# Reshaping a Three-Sided Grip: Side Chains Against a Type VII Secretion Target

The target is a type VII secretion target from Saccharothrix, and the binder is a small helical protein.

Target sequence: MSINVNPGALRQAADDVDDAVASARENVVNSLEPSSTAASANPGWLSSGALAECRQAWSDHLVGVIERTAEAAEKLRESAKDYEDVERRVAEALDDLHWEAE

Starting binder sequence: SLVARIVEQYKAAGDLKRPEKAEILLALGLTYLLAGNEEAAAEIFHTLMDVIADDPDEEERMIATIESFAEALGVDPSSVLPPES

The two are predicted to dock like this:
């Protein structure tokens, strides 16, 4: 059995990745602002003492991780488009063959 | 679940090379960890280990990266890394 790629499922996955990206960006940005009160809402994760010790270096690293994740959503959408294009070409080729249901 | 669907689509998508799939899964798992969702991050890291199971050098590098992030966030690495057997 092959697990067929469904373009709609790929797009849904890309949308869900974008949601995770947005949440991660918000948490990182809020935790790195010098006087951010929003960081207090998530004190155990992004405002831990471990993060505070190397804020600048970790800020660049975390943003890089988030940006690569956003690129993954784009790659999922590109794959969905490619599969739709293949499906269209197959359907057009079959239409040209003039099937006979006799 | 949503995470399982993402995993299945990455495994099924023939356009993505295996190393690119591994890097994407790593970034995705780390992003969920940064978002505060340890459960989703652990599920994605479990899938990452399955994807790279035949490359011990890559597995070692990915585990080291995950451990570094978890320690920086005050998360026990064993809570987000599968014991994988």
């Amino acid at each position: 059995m092959s697990i067929n790629v469904n373009p709609g499922a790929l797009r849904q996955a890309a949308d869900d990745v974008d949601d995770a990206v947005a949440s991660a960006r918000e948490n990182v940005v809020n935790s790195l602002e010098p006087s951010s009160t929003a960081a207090s809402a998530n004190p155990g994760w992004l405002s831990s003492g471990a993060l505070a010790e190397c804020r600048q270096a970790w800020s660049d690293h975390l943003v890089g991780v988030i940006e690569r994740t956003a690129e993954a959503a784009e790659k999922l959408r590109e794959s969905a488009k490619d599969y739709e294009d293949v499906e269209r070409r197959v359907a057009e080729a079959l239409d040209d063959l003039h099937w006979e249901a006799e | 679940s949503l995470v399982a669907r993402i995993v299945e689509q990455y495994k099924a998508a023939g356009d993505l090379k295996r190393p690119e799939k591994a890097e994407i899964l790593l970034a995705l798992g780390l992003t969920y960890l940064l978002a505060g969702n340890e459960e989703a991050a652990a599920e994605i890291f479990h899938t990452l280990m399955d994807v790279i199971a035949d490359d011990p050098d890559e597995e070692e590098r990915m585990i080291a990266t995950i451990e570094s992030f978890a320690e920086a966030l005050g998360v026990d690495p064993s809570s987000v890394l599968p014991p994988e057997s």

The structures and binding outcomes here are all computed, not measured, and any of them could be mistaken.

## Helix 2, facing Ala20 and Leu62

The working design is, for now, the starting sequence. The first mutant carries p.Tyr32Val, a replacement on the binder's helix 2. Tyr32 lays its ring against the target's Ala20. With p.Tyr32Val, this binder is predicted to grip the target worse, so Tyr32 stays. The model gives no trustworthy placement for Val32. A likely reason is size: valine is much smaller than tyrosine and has less nonpolar surface to offer Ala20.

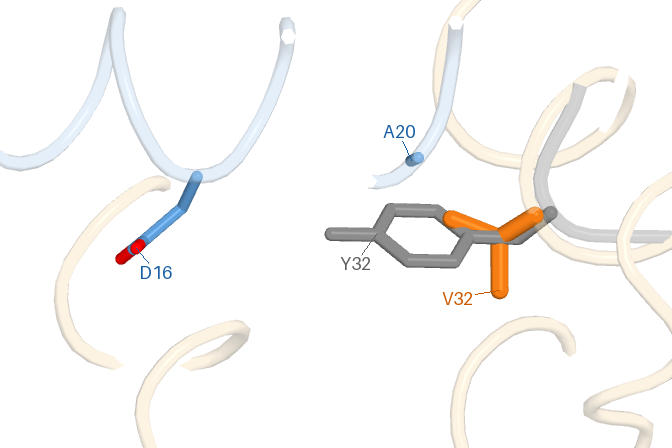
Close-up of p.Tyr32Val near the target's Asp16 and Ala20, with the old side chain in gray, the new one in orange and the target's residues in blue. In every panel, a dashed line is a polar contact in that particular model; a bond that most other predictions lack is treated as absent in the text.

Two positions along the same helix, the next mutant carries p.Leu34Ile. Leu34 sits among the target's Ala24, Leu62 and Ile66, and its backbone hydrogen-bonds to the target's Asn27. If p.Leu34Ile goes ahead, the working design is predicted to be outperformed as a binder of the target. The replacement is therefore carried forward. Ile34 keeps Ala24, Leu62 and the backbone hydrogen bond, and touches Val65 in place of Ile66. Elsewhere, the binder's Glu23 gains a salt bridge with the target's Arg68. Leucine and isoleucine are equally nonpolar and equal in size, so the new pairing of opposite charges may be part of the gain.

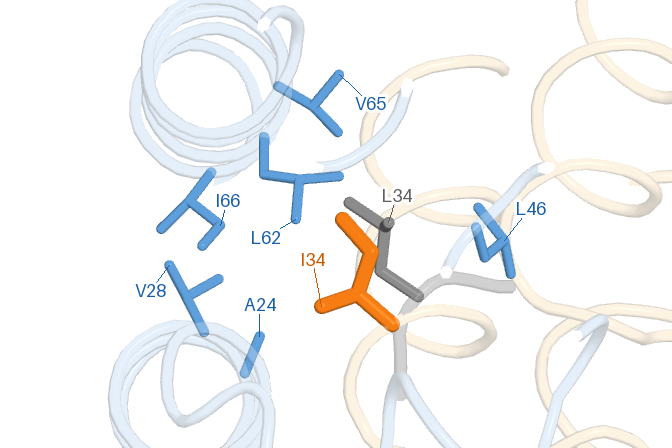
Close-up of p.Leu34Ile among the target's Ala24, Leu62, Val65 and Ile66.

Now p.Tyr32Gly returns to the residue resting on Ala20, this time removing the side chain altogether. What p.Tyr32Gly does, basically, is reduce predicted binding, and by a large margin. The working design keeps Tyr32. No reliable position emerges for Gly32. The probable cause is simple: glycine has no side chain with which to cover Ala20.

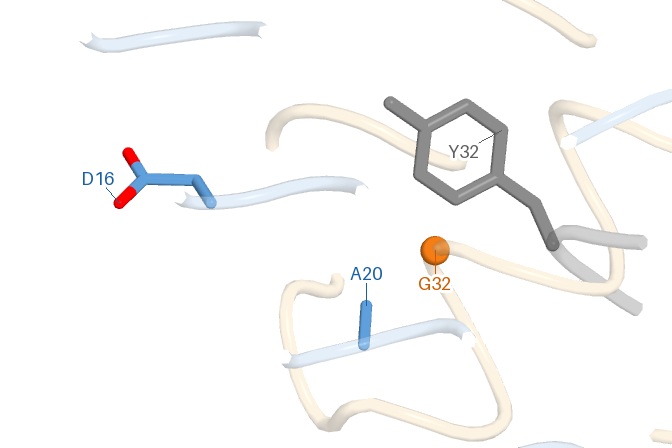
Close-up of p.Tyr32Gly near the target's Asp16 and Ala20.

## Helix 4 at Trp58

On the binder's helix 4, p.Phe69Leu exchanges an aromatic ring for a branched, nonpolar chain. Phe69 presses against the target's Trp58, Leu62 and Val65. The replacement p.Phe69Leu likely disfavors complex formation, and the predicted loss is large. It is not kept. The model cannot settle where Leu69 goes. Leucine is still nonpolar, so greasiness alone does not seem to be enough here; the missing ring, with its size and aromatic character, is the likelier explanation.

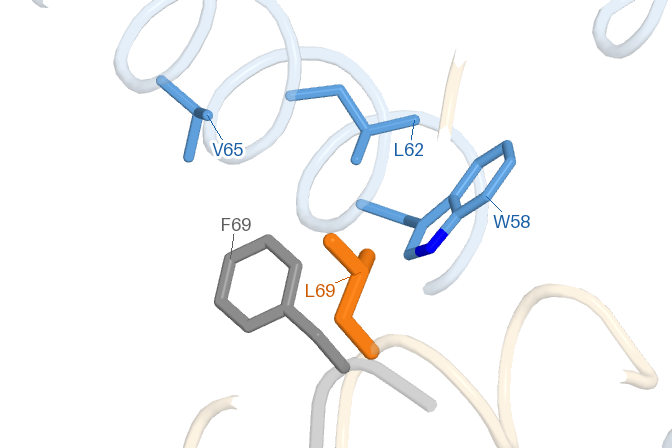
Close-up of p.Phe69Leu beside the target's Trp58, Leu62 and Val65.

## Along helix 2

The next mutant, p.Tyr32Leu, puts a larger nonpolar chain than valine where Tyr32 meets the target's Ala20. With p.Tyr32Leu, this binder is predicted to grip the target about as well as before. With no advantage to show, it is set aside and Tyr32 remains. Leu32 makes only light contact with Ala20. Leucine's bulk may be enough to stand in for tyrosine, which would mean that the ring itself is not essential at this position.

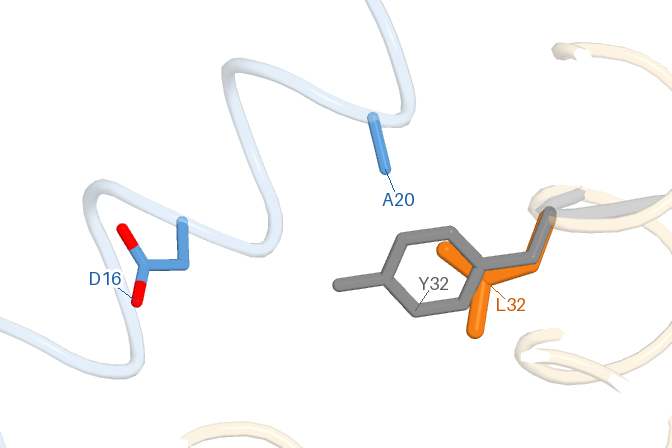
Close-up of p.Tyr32Leu near the target's Asp16 and Ala20.

One residue earlier, p.Thr31Trp introduces the largest natural side chain. Thr31 is small and well occupied: it touches the target's Ala20, Val21 and Thr69, and hydrogen-bonds to Thr69. If p.Thr31Trp goes ahead, the working design is expected to remain the better binder of the target, by a wide margin. Thr31 stays. The mutant has no dependable predicted pose, so no new contacts can be read from it. Tryptophan's bulk is probably too much for a site that threonine already fills.

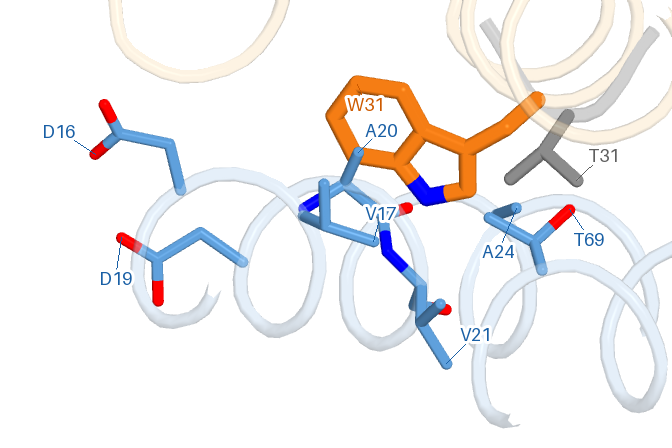
Close-up of p.Thr31Trp, laid onto the earlier design's pose, near the target's Ala20, Val21 and Thr69.

Near the start of helix 2, p.Glu20Leu trades a negative charge for a nonpolar side chain. Glu20 has no lasting contact with the target. What p.Glu20Leu does, basically, is reduce binding, according to the prediction. The working design keeps Glu20. Leu20 has no well-defined position either, so the contacts do not explain the result. One tentative idea is that the negative charge of Glu20 helps from a distance, since the target's positively charged Lys75 is in the neighborhood.

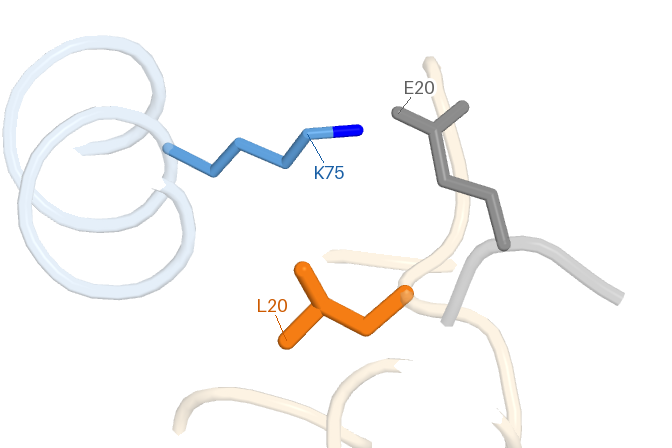
Close-up of p.Glu20Leu, laid onto the earlier design's pose, near the target's Lys75.

Toward the end of the helix, p.Ala35Thr adds a little bulk and a hydroxyl group. Ala35 lies against the target's Ser23 and Ala24, and its backbone hydrogen-bonds to the target's Asn27. The replacement p.Ala35Thr likely disfavors complex formation, with a large predicted penalty. Ala35 is retained. Thr35 cannot be placed with any assurance. Alanine is already in contact with two target residues, so even threonine's modest extra size may crowd the site.

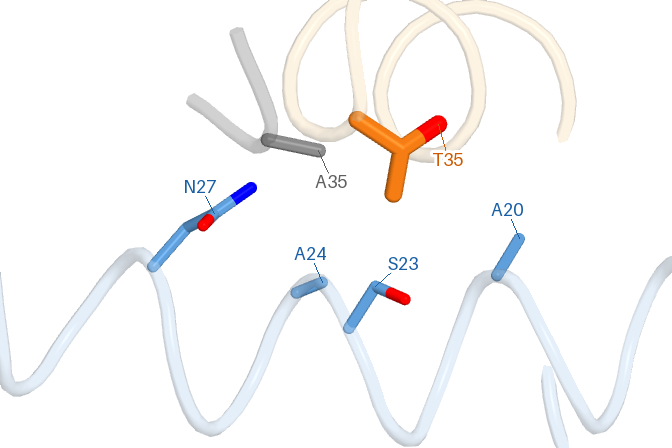
Close-up of p.Ala35Thr near the target's Ser23, Ala24 and Asn27.

## Helix 1 and its neighbor, helix 2

On the binder's helix 1, p.Ile6Gly strips away a nonpolar side chain that rests on the target's Ala13. With p.Ile6Gly, this binder is predicted to grip the target about the same. It is not carried forward, and Ile6 stays. Gly6 retains only a faint touch on Ala13, and the binder settles in a shifted position. Losing so much nonpolar surface would normally be expected to cost binding, and the contacts do not show why it does not. The shift may compensate, but that is a guess.

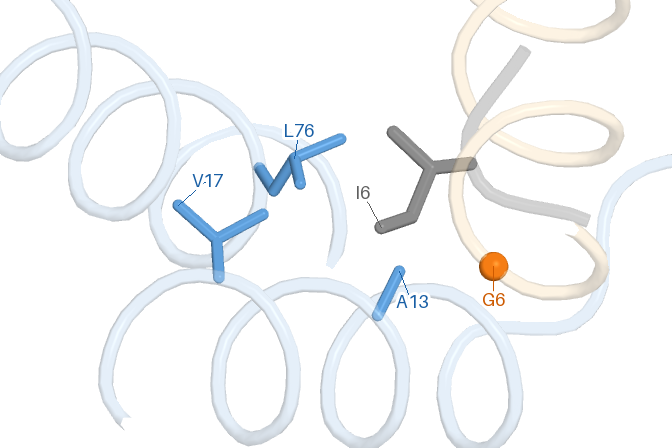
Close-up of p.Ile6Gly near the target's Ala13, Val17 and Leu76.

The next mutant, p.Thr31Phe, goes back to the threonine that touches the target's Ala20, Val21 and Thr69 and hydrogen-bonds to Thr69. Phenylalanine is smaller than tryptophan but much larger than threonine. If p.Thr31Phe goes ahead, the working design should remain the better binder of the target, with a large predicted gap between them. Thr31 is kept. Phe31 has no convincing placement. Here too, a bulky ring probably does not suit the space, and phenylalanine has no hydroxyl to replace the lost hydrogen bond.

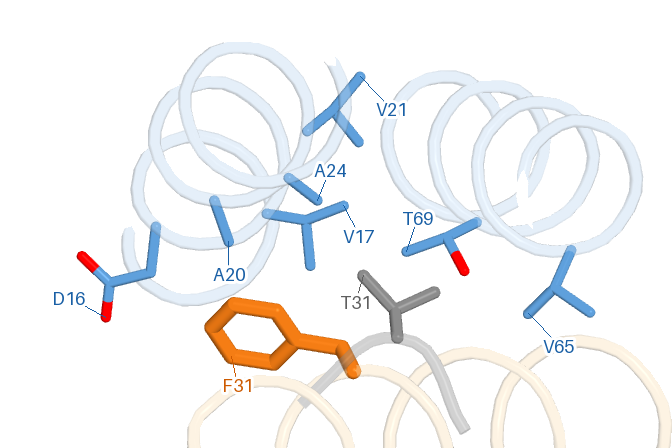
Close-up of p.Thr31Phe near the target's Ala20, Val21 and Thr69.

Three replacements now arrive together: p.Arg5Ser/p.Tyr10Leu/p.Ile34Leu. On helix 1, Arg5 only grazes the target's Gln12, while Tyr10 rests on the target's Leu76 and its side chain hydrogen-bonds to the backbone of the target's Ala72. On helix 2, Ile34 touches the target's Ala24, Leu62 and Val65, and its backbone hydrogen-bonds to Asn27; p.Ile34Leu restores the original residue. What p.Arg5Ser/p.Tyr10Leu/p.Ile34Leu does, basically, is reduce predicted binding. None of the three is kept. The model is unsure of the position of all three new side chains, and because they changed together, the loss cannot be pinned on any one of them.

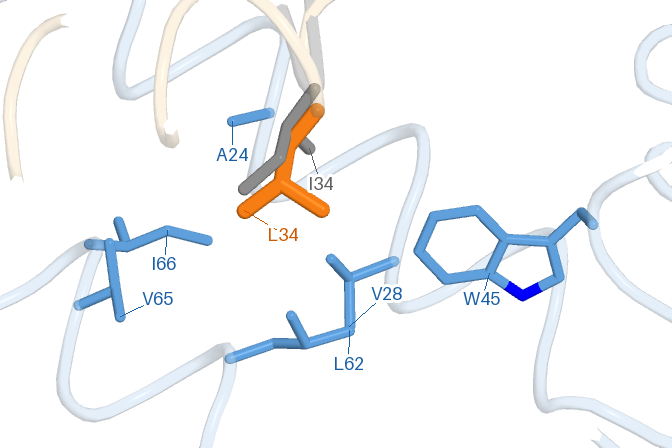
Close-up of p.Ile34Leu, from the triple mutant, among the target's Ala24, Trp45, Leu62, Val65 and Ile66.

The mutant p.Arg5Gln changes helix 1 alone, replacing a positive charge with a neutral, polar side chain. Arg5 still only skims the target's Gln12. The replacement p.Arg5Gln likely leaves complex formation unaffected, so the working design keeps Arg5. Gln5 makes no lasting contact with the target, and the binder's Leu28 loses its touch on the target's Thr69. Arg5 had little contact to give up, which may be why its removal costs so little.

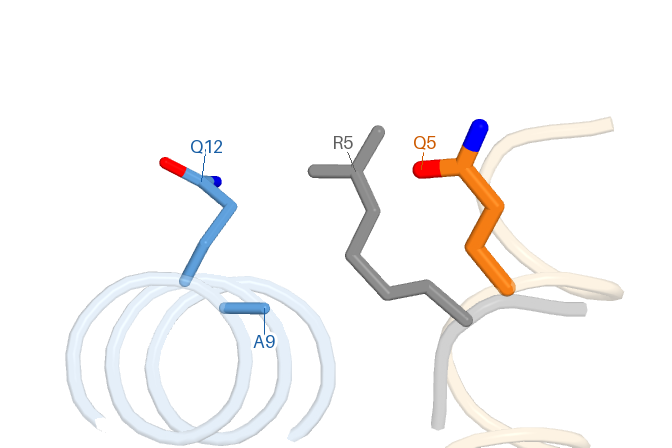
Close-up of p.Arg5Gln near the target's Ala9 and Gln12.

Back on helix 2, p.Ala27Asn puts a polar side chain where alanine offers almost nothing. Ala27's link to the target is a hydrogen bond from its backbone to the target's Thr69. With p.Ala27Asn, this binder is predicted to grip the target far better, and the replacement joins the working design. Asn27 keeps the backbone hydrogen bond and adds contact with the target's Arg68. Around it, the binder's Gln9 reaches the target's Ala13, Ile34 reaches Trp45, and the backbones of the binder's Ala72 and the target's Leu46 hydrogen-bond. The Glu23 salt bridge with Arg68 and Leu28's contact with Thr69 are lost. Asparagine's polarity probably suits a neighborhood containing arginine and threonine.

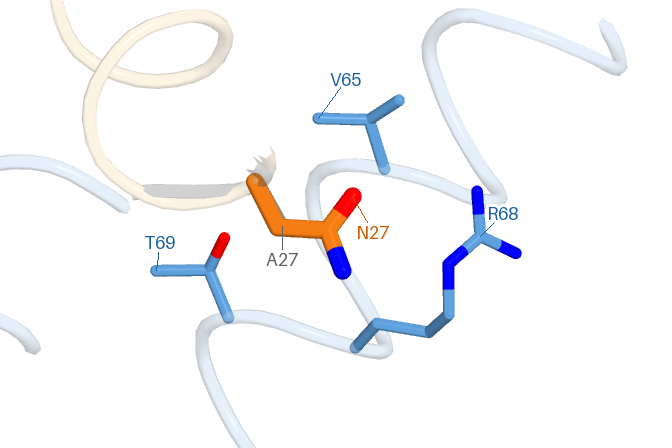
Close-up of p.Ala27Asn beside the target's Val65, Arg68 and Thr69.

## From the N-terminus to helix 4

At the binder's N-terminal loop, p.Leu2Lys swaps a nonpolar side chain for a positively charged one. Leu2 lies against the target's negatively charged Asp16. If p.Leu2Lys goes ahead, the working design is predicted to be matched as a binder of the target, not surpassed. Leu2 stays. Lys2 still touches Asp16, and Leu28 regains Thr69. In exchange, the binder's Ala12 loses a backbone hydrogen bond to the target's Tyr83, Phe69 loses the target's His61, and the Ala72–Leu46 backbone hydrogen bond disappears. Opposite charges should attract, but those losses may cancel any benefit.

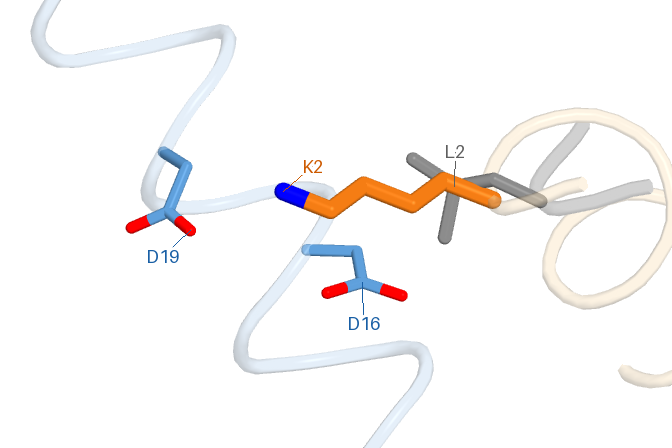
Close-up of p.Leu2Lys near the target's Asp16 and Asp19.

On helix 2, p.Leu28Ile makes a subtle change of shape. Leu28 rests on the target's Val17. What p.Leu28Ile does, basically, is leave predicted binding as it was, so this mutant is not adopted. Ile28 brushes lightly against Val17 and Thr69. Three helix 1 contacts vanish as well: Arg5's salt bridge with the target's Asp16, Gln9's touch on Ala13 and Ala12's backbone hydrogen bond to Tyr83. The two side chains match in size and polarity, which fits the lack of change.

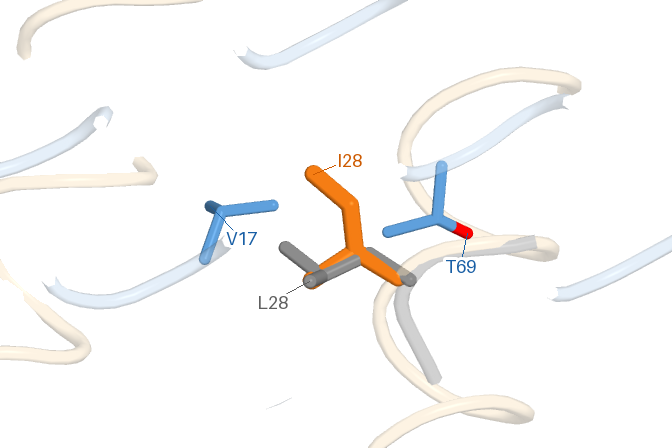
Close-up of p.Leu28Ile near the target's Val17 and Thr69.

At helix 4, p.Phe69Tyr keeps the aromatic ring and adds a hydroxyl. Phe69 now touches the target's Trp58, His61, Leu62 and Val65. The replacement p.Phe69Tyr likely leaves complex formation unaffected, and Phe69 remains in the working design. Tyr69 touches the same four residues, though Ala12's backbone hydrogen bond to Tyr83 is again absent. Keeping the ring probably preserves what matters here.

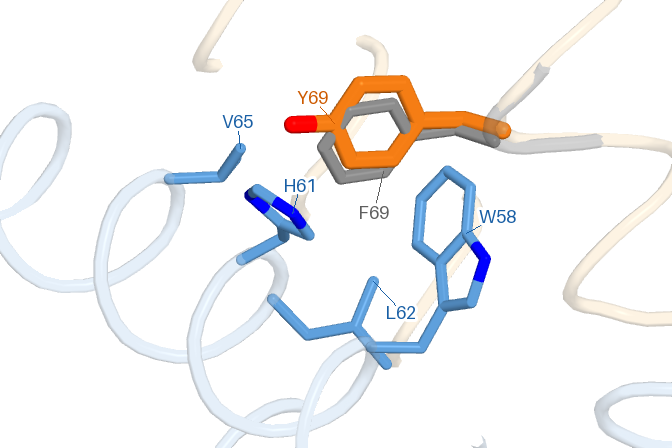
Close-up of p.Phe69Tyr, as a single replacement, near the target's Trp58, His61, Leu62 and Val65.

The next mutant combines p.Tyr10Val/p.Leu28Ile/p.Phe69Tyr. Tyr10 touches the target's Ala72 and Leu76, and its side chain hydrogen-bonds to the backbone of Ala72; Leu28 rests on Val17; Phe69 holds the same four residues as before. With p.Tyr10Val/p.Leu28Ile/p.Phe69Tyr, this binder is predicted to grip the target better, and all three replacements are carried forward. Val10 keeps only Leu76, Ile28 stays on Val17, and Tyr69 holds all four of its partners. Nearby, Arg5 now touches Gln12 and Ala13, and Gln9's side chain hydrogen-bonds to the backbone of the target's Asn4. Leu2's contact with Asp16 and Ala12's backbone hydrogen bond to Tyr83 are gone. On their own, p.Leu28Ile and p.Phe69Tyr changed little, so the gain may come from p.Tyr10Val or from the combination; nothing here separates the two.

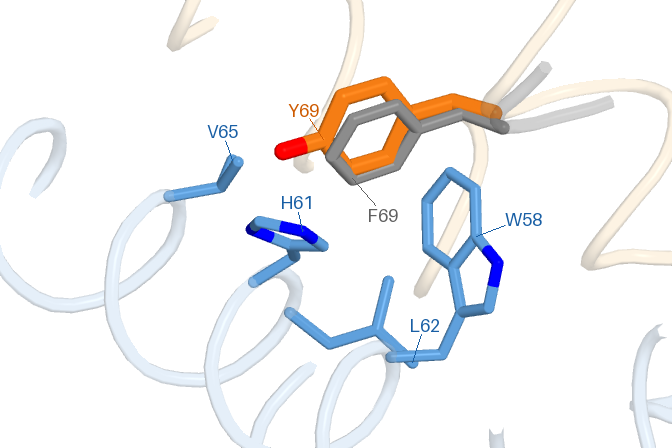
Close-up of p.Phe69Tyr, from the triple mutant, near the target's Trp58, His61, Leu62 and Val65.

## The loop after helix 1, and helix 3

In the loop after helix 1, p.Leu16Met replaces one nonpolar side chain with a more flexible one. Leu16 lightly grazes the target's Leu76 and Ser79. If p.Leu16Met goes ahead, the working design is again expected to be matched as a binder of the target. Leu16 stays. Met16 grazes the same two residues, while Gln9's hydrogen bond to Asn4, Val10's contact with Leu76 and Asp15's contact with Ser79 drop out. Similar polarity at a lightly used position probably explains the small effect.

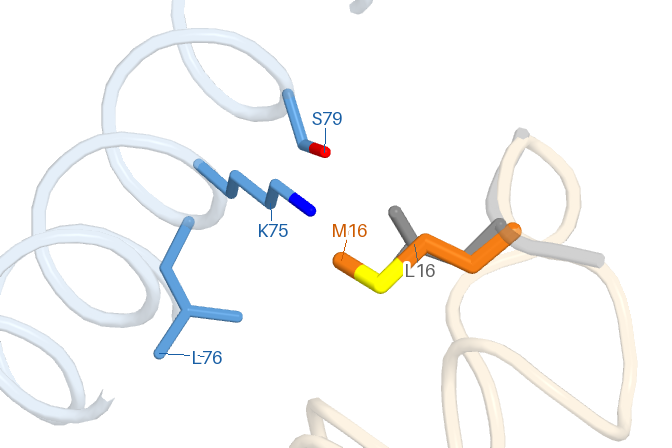
Close-up of p.Leu16Met near the target's Lys75, Leu76 and Ser79.

On helix 3, p.Ala42Arg places a long, positively charged side chain at a site where Ala42 has no lasting contact with the target. What p.Ala42Arg does, basically, is leave predicted binding as it was, and Ala42 is kept. Arg42 finds no lasting partner on the target either, and Asp15 loses its touch on Ser79. The position is probably too remote for its charge to matter much.

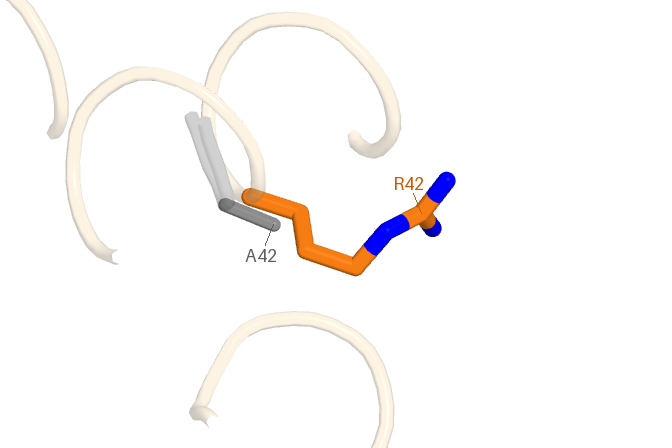
Close-up of p.Ala42Arg, where no target residue is close enough to be drawn.

## The complete interface

The best design overall is therefore the one carrying p.Tyr10Val/p.Ala27Asn/p.Leu28Ile/p.Leu34Ile/p.Phe69Tyr. It is predicted to bind far better than the starting sequence.

Final binder sequence: SLVARIVEQVKAAGDLKRPEKAEILLNIGLTYLIAGNEEAAAEIFHTLMDVIADDPDEEERMIATIESYAEALGVDPSSVLPPES

In its modelled complex, Asn27 hydrogen-bonds to the target's Arg68 through its side chain and to Thr69 through its backbone. Arg5 forms a salt bridge with Asp16, and Ile34 reaches Trp45 as well as Ala24, Leu62, Val65 and Ile66. One blemish remains: the binder's Asp15 hydrogen-bonds to Ser79 but sits close to Asp82, which carries the same negative charge.

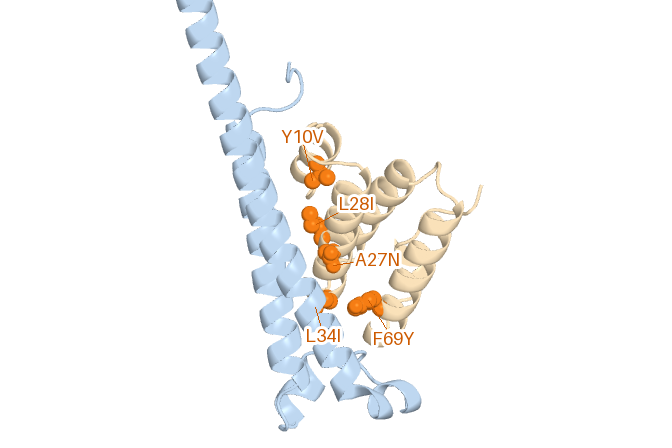
The whole final complex, with the target in pale blue, the binder in pale orange and the side chains that differ from the start shown as orange spheres.

## What this target wants from a binder

The predictions favor a binder whose helix 2 carries the center of the interface, with helix 4 closing one side and helix 1 the other.

On helix 2, position 27 favors a polar side chain such as asparagine, beside the target's Arg68 and Thr69. Position 31 favors small threonine; both large aromatic replacements are predicted to be very costly. Position 35 favors alanine, and even threonine appears to be too much. Position 32 needs nonpolar bulk over Ala20: tyrosine and leucine perform alike, valine falls short and glycine is far worse. Position 34 favors isoleucine over leucine. The triple mutant that restored leucine agrees with this but cannot prove it, because two other residues changed with it.

On helix 4, position 69 calls for an aromatic ring against Trp58, His61, Leu62 and Val65. Phenylalanine and tyrosine are interchangeable in the predictions, while leucine is a poor substitute.

Other positions are more forgiving. Leucine and isoleucine are equivalent at position 28 when exchanged alone, and single replacements at positions 2, 5, 16 and 42 change little. Even glycine at position 6 is tolerated, for reasons the contacts leave open. Position 10 is unsettled: valine appears in a better combination and leucine in a worse one, but neither was isolated.

The predictions advise against forcing bulk into the tight sites at 31 and 35, stripping nonpolar surface from 32, or removing the ring at 69. They also favor keeping the negative charge at position 20, even though it touches nothing steadily: a residue without a visible contact is not always free to change.